# Side-chain changes in a minibinder for a Fido domain-containing protein

The target is a bacterial Fido domain-containing protein.

Target sequence: MGAAPSVTRPLRFLSPEQIIAIHDTLLGATGGRGGGGHRGAAYEGVDAAAQAVKNSYYETLEELAAACAVYIVQGHVFAGGNKRTGAAAMLTFLRANGGRTAISADHLAAMMIELQRRAESGEDVGRLVRSIAADLARRPPRSRRPR

Starting binder: EKGIYKALFKAMGPNLNEKKALAFLNGLFKFALIMAKELMKQEGLSKEEAAKTGIDFFEAIMDDLIEVLDDKKLKKKMKKKTEEKKNEFEDYLD

All structures and effects described here are predictions, and none comes from measurement.

Step 1. Mutating binder Leu28 to His and Leu45 to Trp weakens predicted binding relative to the starting design, the first baseline. His28, in helix 2, only grazes target Thr25, as leucine did. Loop residue 45 trades a marginal contact with target Arg12 for packing against Arg9, while binder Glu43 loses its salt bridge to target Arg12. That lost charge pair may outweigh the new packing.

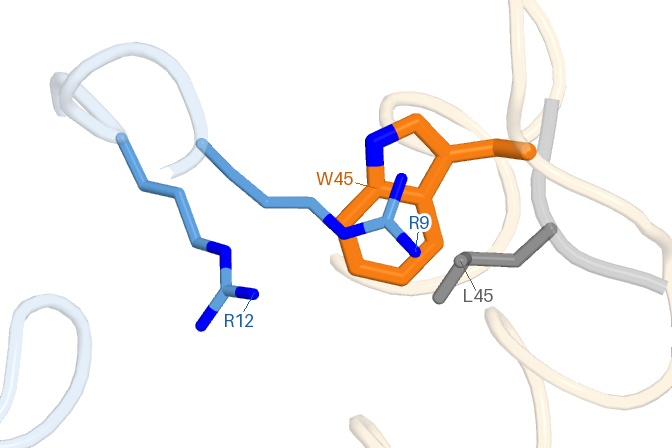
Binder Leu45 to Trp, with the old side chain gray, the new one orange, and target Arg9 and Arg12 blue. Here and below, any dashes link polar atoms that lie close in one sampled model; the text follows the consensus of the predictions, so the two can differ.

Step 2. With binder Ile4 to Val and Glu43 to Arg, predicted affinity decreases sharply. In the baseline, Ile4 rests on target Thr101 and Glu43 pairs with target Arg12. The variant cannot be placed reliably on the target, so its contacts are unknown. Repulsion between the arginines is plausible, but cannot be separated from the shortening of residue 4.

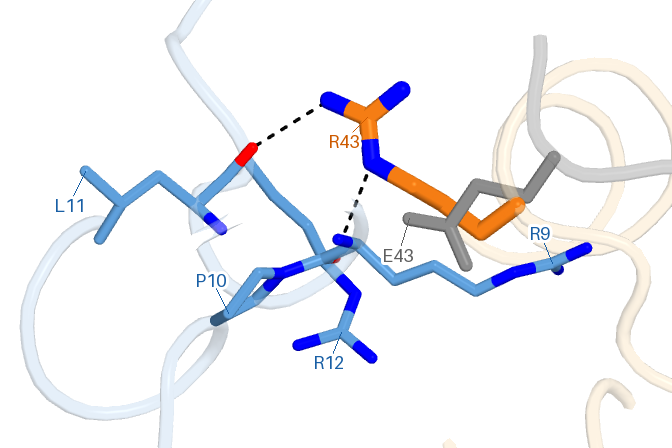
Binder Glu43 to Arg, with target Arg9, Pro10, Leu11 and Arg12.

Step 3. Changing binder Ile4 to Ala and Met12 to Ile, both in helix 1, is expected to reduce affinity. Residue 4 switches from target Thr101 to Leu91, and residue 12 from target Leu26 to Arg84. Alanine offers less nonpolar surface, and branched isoleucine lacks methionine's flexible reach, so either could be responsible.

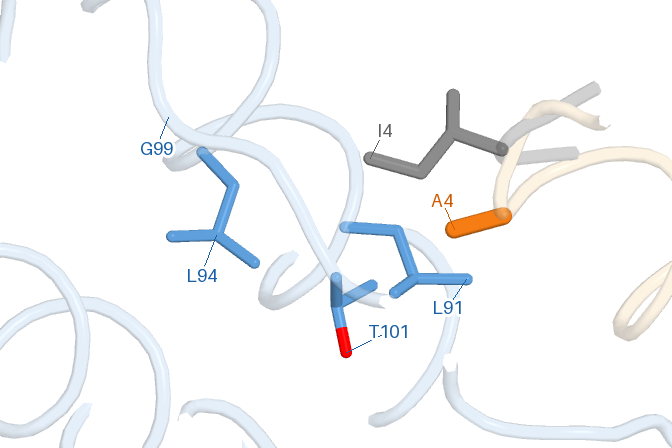
Binder Ile4 to Ala, with target Leu91, Leu94, Gly99 and Thr101.

Step 4. Binder Ala7 to Tyr and Glu43 to Trp together give weaker predicted binding. Where alanine met target Ala105, tyrosine spreads across Arg84, Ala87, Leu108, Ala109 and Met112. Trp43 lies against target Pro10 and Arg12 but cannot form a salt bridge. The binder also shifts, and its Tyr5 loses a hydrogen bond to target Thr92. Added packing apparently fails to repay these losses.

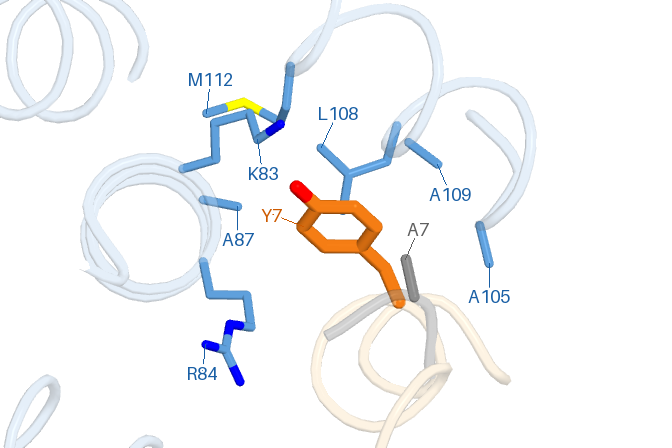
Binder Ala7 to Tyr, with the old binder overlaid on the new pose, near target Arg84, Ala87, Ala105 and Leu108.

Step 5. Binder Phe24 to Leu is expected to enhance affinity greatly. This helix 2 residue moves its contact from target Thr25 to Ala29. Elsewhere, binder Ile4 gains target Leu94, and binder Phe57 gains target Ala96. A smaller side chain that is still nonpolar may let the helices settle more closely against the target. This variant becomes the baseline.

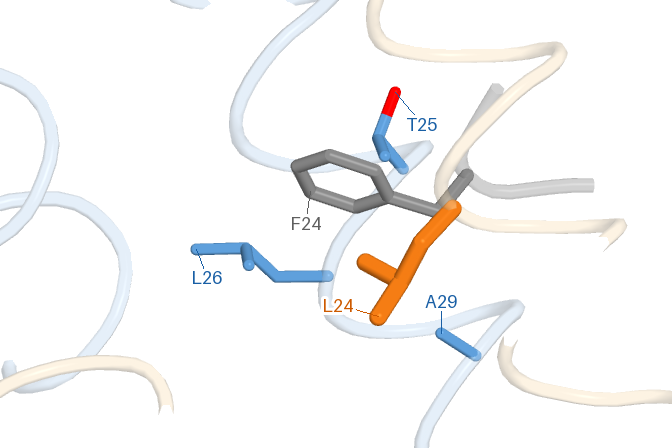
Binder Phe24 to Leu, with target Thr25, Leu26 and Ala29.

Step 6. After binder Leu39 to Met and Leu45 to Phe, predicted affinity decreases. Leu39 sat against target Arg12, whereas methionine hardly reaches it, and residue 45 stays at the fringe of that arginine. Arginine has a hydrocarbon stem as well as a charged tip, and leucine may support that stem better.

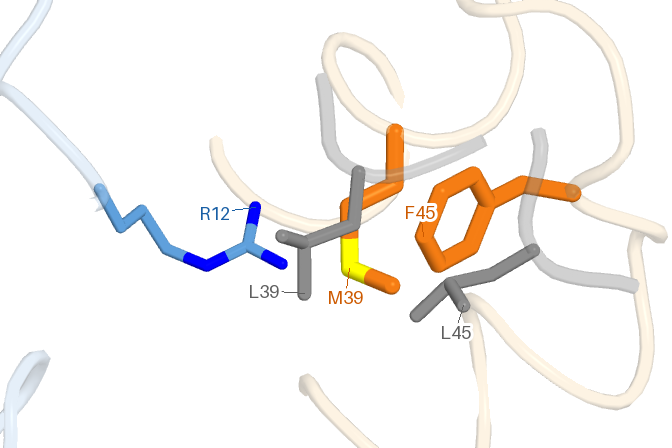
Binder Leu39 to Met and Leu45 to Phe, with target Arg12.

Step 7. Mutating binder Glu43 to Tyr makes predicted binding weaker. Tyrosine hydrogen bonds to the backbone of target Leu11 and Phe13, but gives up both the packing and the salt bridge with Arg12. Because this mutation comes alone, it is more direct evidence that the end of helix 2 benefits from a negative charge.

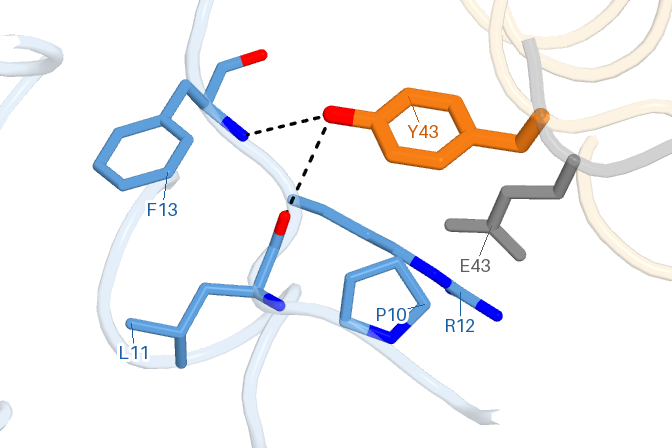
Binder Glu43 to Tyr, with target Pro10, Leu11, Arg12 and Phe13.

Step 8. Binder Leu8 to Ile combined with Leu24 to His causes a large decrease in predicted affinity. Ile8 keeps target Ala88 and adds Leu26, Arg84 and Ala87. His24 keeps target Ala29, adds Thr25 and Leu26, and hydrogen bonds to the Thr25 backbone. However, binder Ile4 leaves target Leu94 and Arg95 for Leu91. Disturbed helix 1 packing or the cost of burying a polar ring could be to blame.

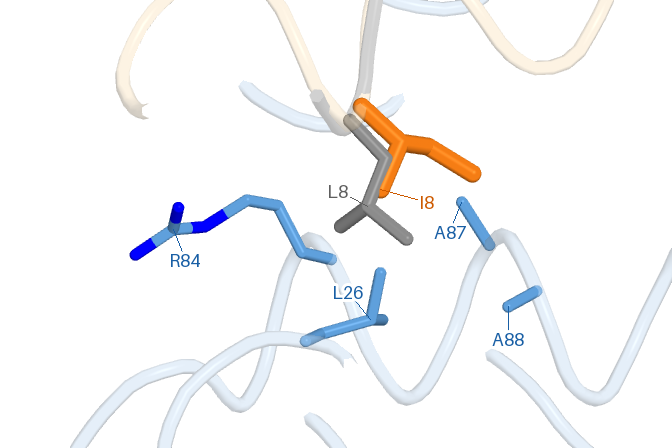
Binder Leu8 to Ile, with the old binder overlaid on the new pose, near target Leu26, Arg84, Ala87 and Ala88.

Step 9. With binder Glu43 to Gln and Asp56 to Ser, predicted binding is much weaker. Glutamine resembles glutamate in shape but is neutral, and it only brushes target Leu11 and Arg12. In helix 3, Asp56 paired with target Arg95, while serine finds no lasting partner. Losing these salt bridges probably explains the drop, though their separate shares are unknown.

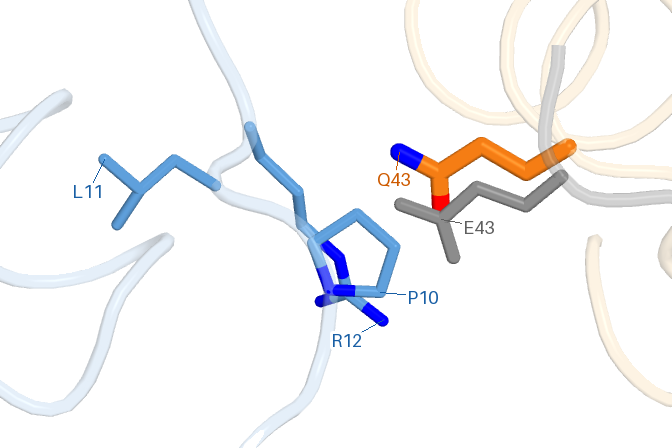
Binder Glu43 to Gln, with target Pro10, Leu11 and Arg12.

Step 10. Binder Gly27 to Asn is expected to reduce affinity substantially. Glycine made only light contact with target Thr25; asparagine presses against it and forms a backbone hydrogen bond. Meanwhile, binder Glu38 loses its hydrogen bond to target Ser15, and binder Phe57 parts from target Ala96. A side chain here may wedge the surfaces apart.

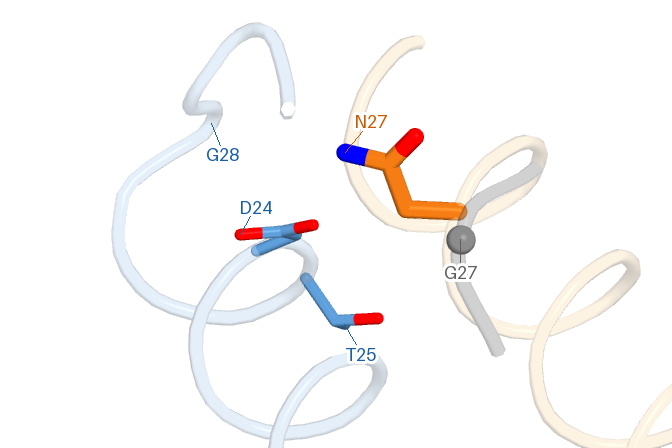
Binder Gly27 to Asn, with target Asp24, Thr25 and Gly28.

Step 11. The mutation of binder Ile4 to Val, now on its own, lowers predicted affinity. Isoleucine spanned target Leu94, Arg95 and Thr101, whereas valine, one carbon smaller, meets Leu91 instead. The longer reach seems to matter more than the hydrogen bond that binder Tyr5 gains to the backbone of target Thr92.

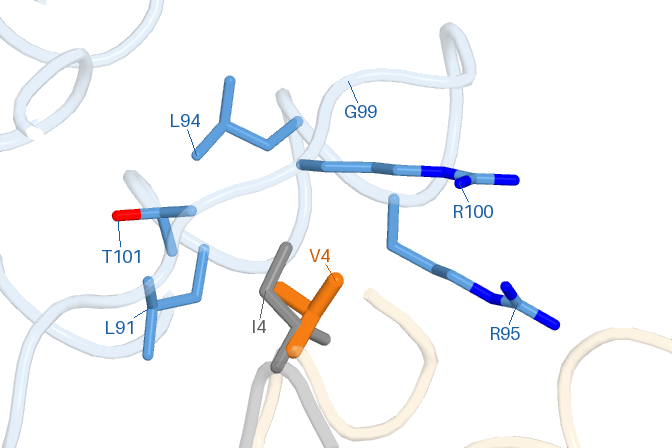
Binder Ile4 to Val, with target Leu91, Leu94, Arg95 and Thr101.

Step 12. Changing binder Phe31 to Trp strengthens predicted binding. The larger ring, in helix 2, keeps target Ala21, Ile22 and Thr92 but releases Gln18. Binder Ile4, Leu28 and Ile34 gain target Leu91, Thr25 and Glu17 respectively, although binder Lys20 and Glu38 lose contacts. Tryptophan may better fill the largely nonpolar patch between the target helices. Trp31 joins Leu24 in the baseline.

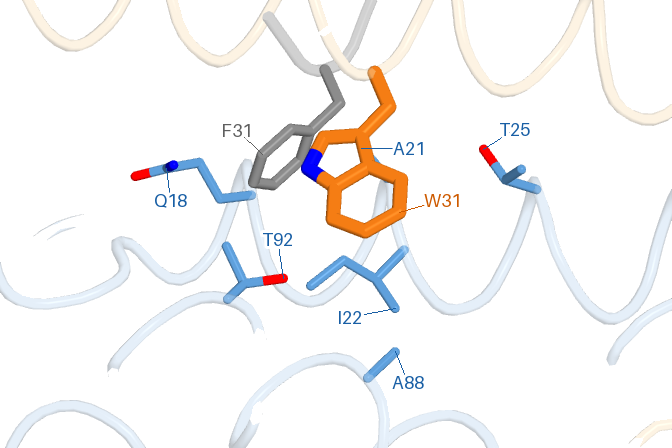
Binder Phe31 to Trp, with target Gln18, Ala21, Ile22 and Thr92.

Step 13. Binder Met35 to Tyr leaves predicted affinity essentially unchanged. Methionine skimmed target Gln18 and Thr92, and tyrosine rests more fully on Gln18. Leaning on a flexible polar side chain may simply be worth little. The baseline keeps Met35.

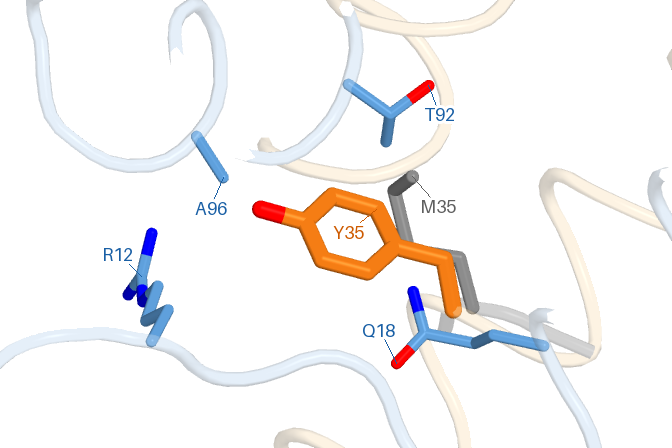
Binder Met35 to Tyr, with target Arg12, Gln18, Thr92 and Ala96.

Step 14. On mutating binder Ala60 to Trp, predicted affinity decreases steeply. Alanine, in helix 3, scarcely reached target Arg95. Tryptophan lies against it, but binder Ile4, Tyr5 and Phe57 all lose their contact with that arginine. The bulky ring appears to displace the residues that already surrounded it.

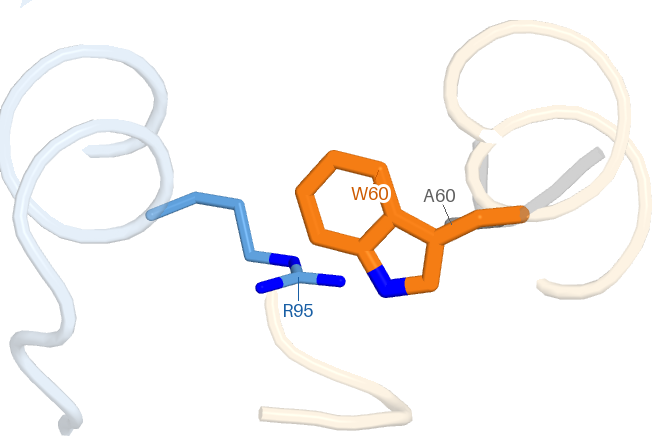
Binder Ala60 to Trp, with target Arg95.

Step 15. Binder Trp31 to Tyr and Ile34 to Thr yield far weaker predicted binding. Tyr31 retains target Ala21, Ile22 and Thr92 and adds Gln18, while Thr34 largely lets go of target Glu17 and Gln18. Binder Ile4 also loses target Leu91. A hydroxyl may be poorly accommodated at position 31, or threonine may be too small at 34; the pair does not distinguish these.

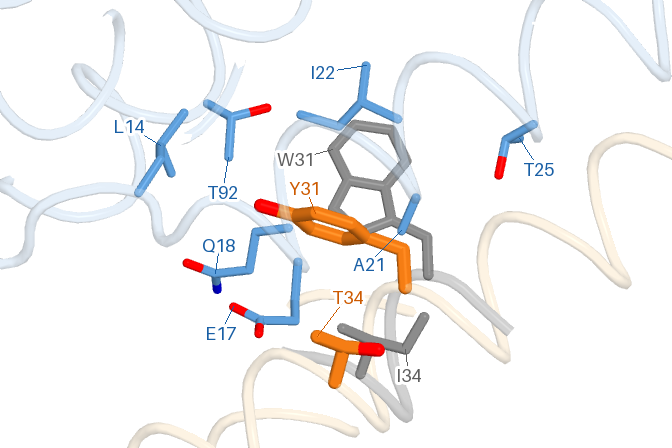
Binder Trp31 to Tyr and Ile34 to Thr, with target Glu17, Gln18, Ala21, Ile22 and Thr92.

Step 16. With binder Leu28 to Trp and Met35 to Tyr, predicted affinity increases. Trp28 keeps target Thr25 and extends to nonpolar Ile22. Residue 35, previously at the edge of target Gln18 and Thr92, now lies against Arg12 and hydrogen bonds to it. Binder Trp31 also gains a hydrogen bond to target Gln18. Since Tyr35 alone was neutral in step 13, Trp28 seems to make the difference, by itself or in cooperation with the tyrosine. Both mutations are kept.

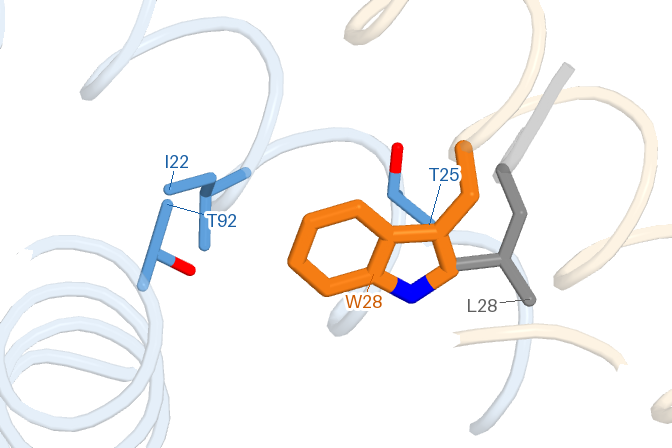
Binder Leu28 to Trp, with target Ile22, Thr25 and Thr92.

The best design carries Phe24 to Leu, Leu28 to Trp, Phe31 to Trp and Met35 to Tyr, and its predicted binding is much stronger than that of the starting design.

Final binder: EKGIYKALFKAMGPNLNEKKALALLNGWFKWALIYAKELMKQEGLSKEEAAKTGIDFFEAIMDDLIEVLDDKKLKKKMKKKTEEKKNEFEDYLD

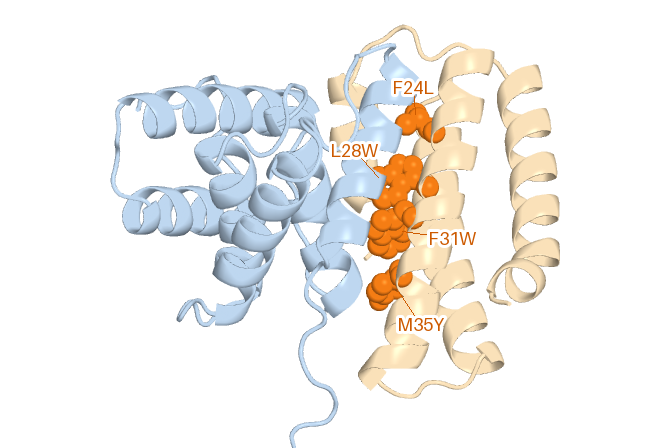
The final complex, with the target pale blue, the binder pale orange and the mutated side chains as orange spheres.

The predictions favor a binder whose helix 2 matches side-chain size to the target surface. Large aromatic rings suit binder positions 28 and 31, where tryptophans cover target Ala21, Ile22, Thr25 and Thr92. Near target Thr25 and Ala29, smaller residues fare better: leucine over phenylalanine at binder position 24, and glycine over asparagine at 27. In helix 1, binder Ile4 supplies nonpolar reach toward target Leu94, Arg95 and Thr101, while binder Tyr5, never varied, hydrogen bonds to target Thr92.

The predictions also favor giving the target's arginines both an acidic partner and packing. Target Arg12 is held by binder Glu43, Leu39 and Tyr35. Around target Arg95, the favored arrangement keeps binder Asp56 and Phe57, with a small alanine at 60. Changes to avoid include removing the charge at binder position 43, shortening residue 4, and adding bulk at 27 or 60. Extra contacts at a mutated residue often accompany weaker predicted binding, so each should be weighed against what the rest of the interface loses.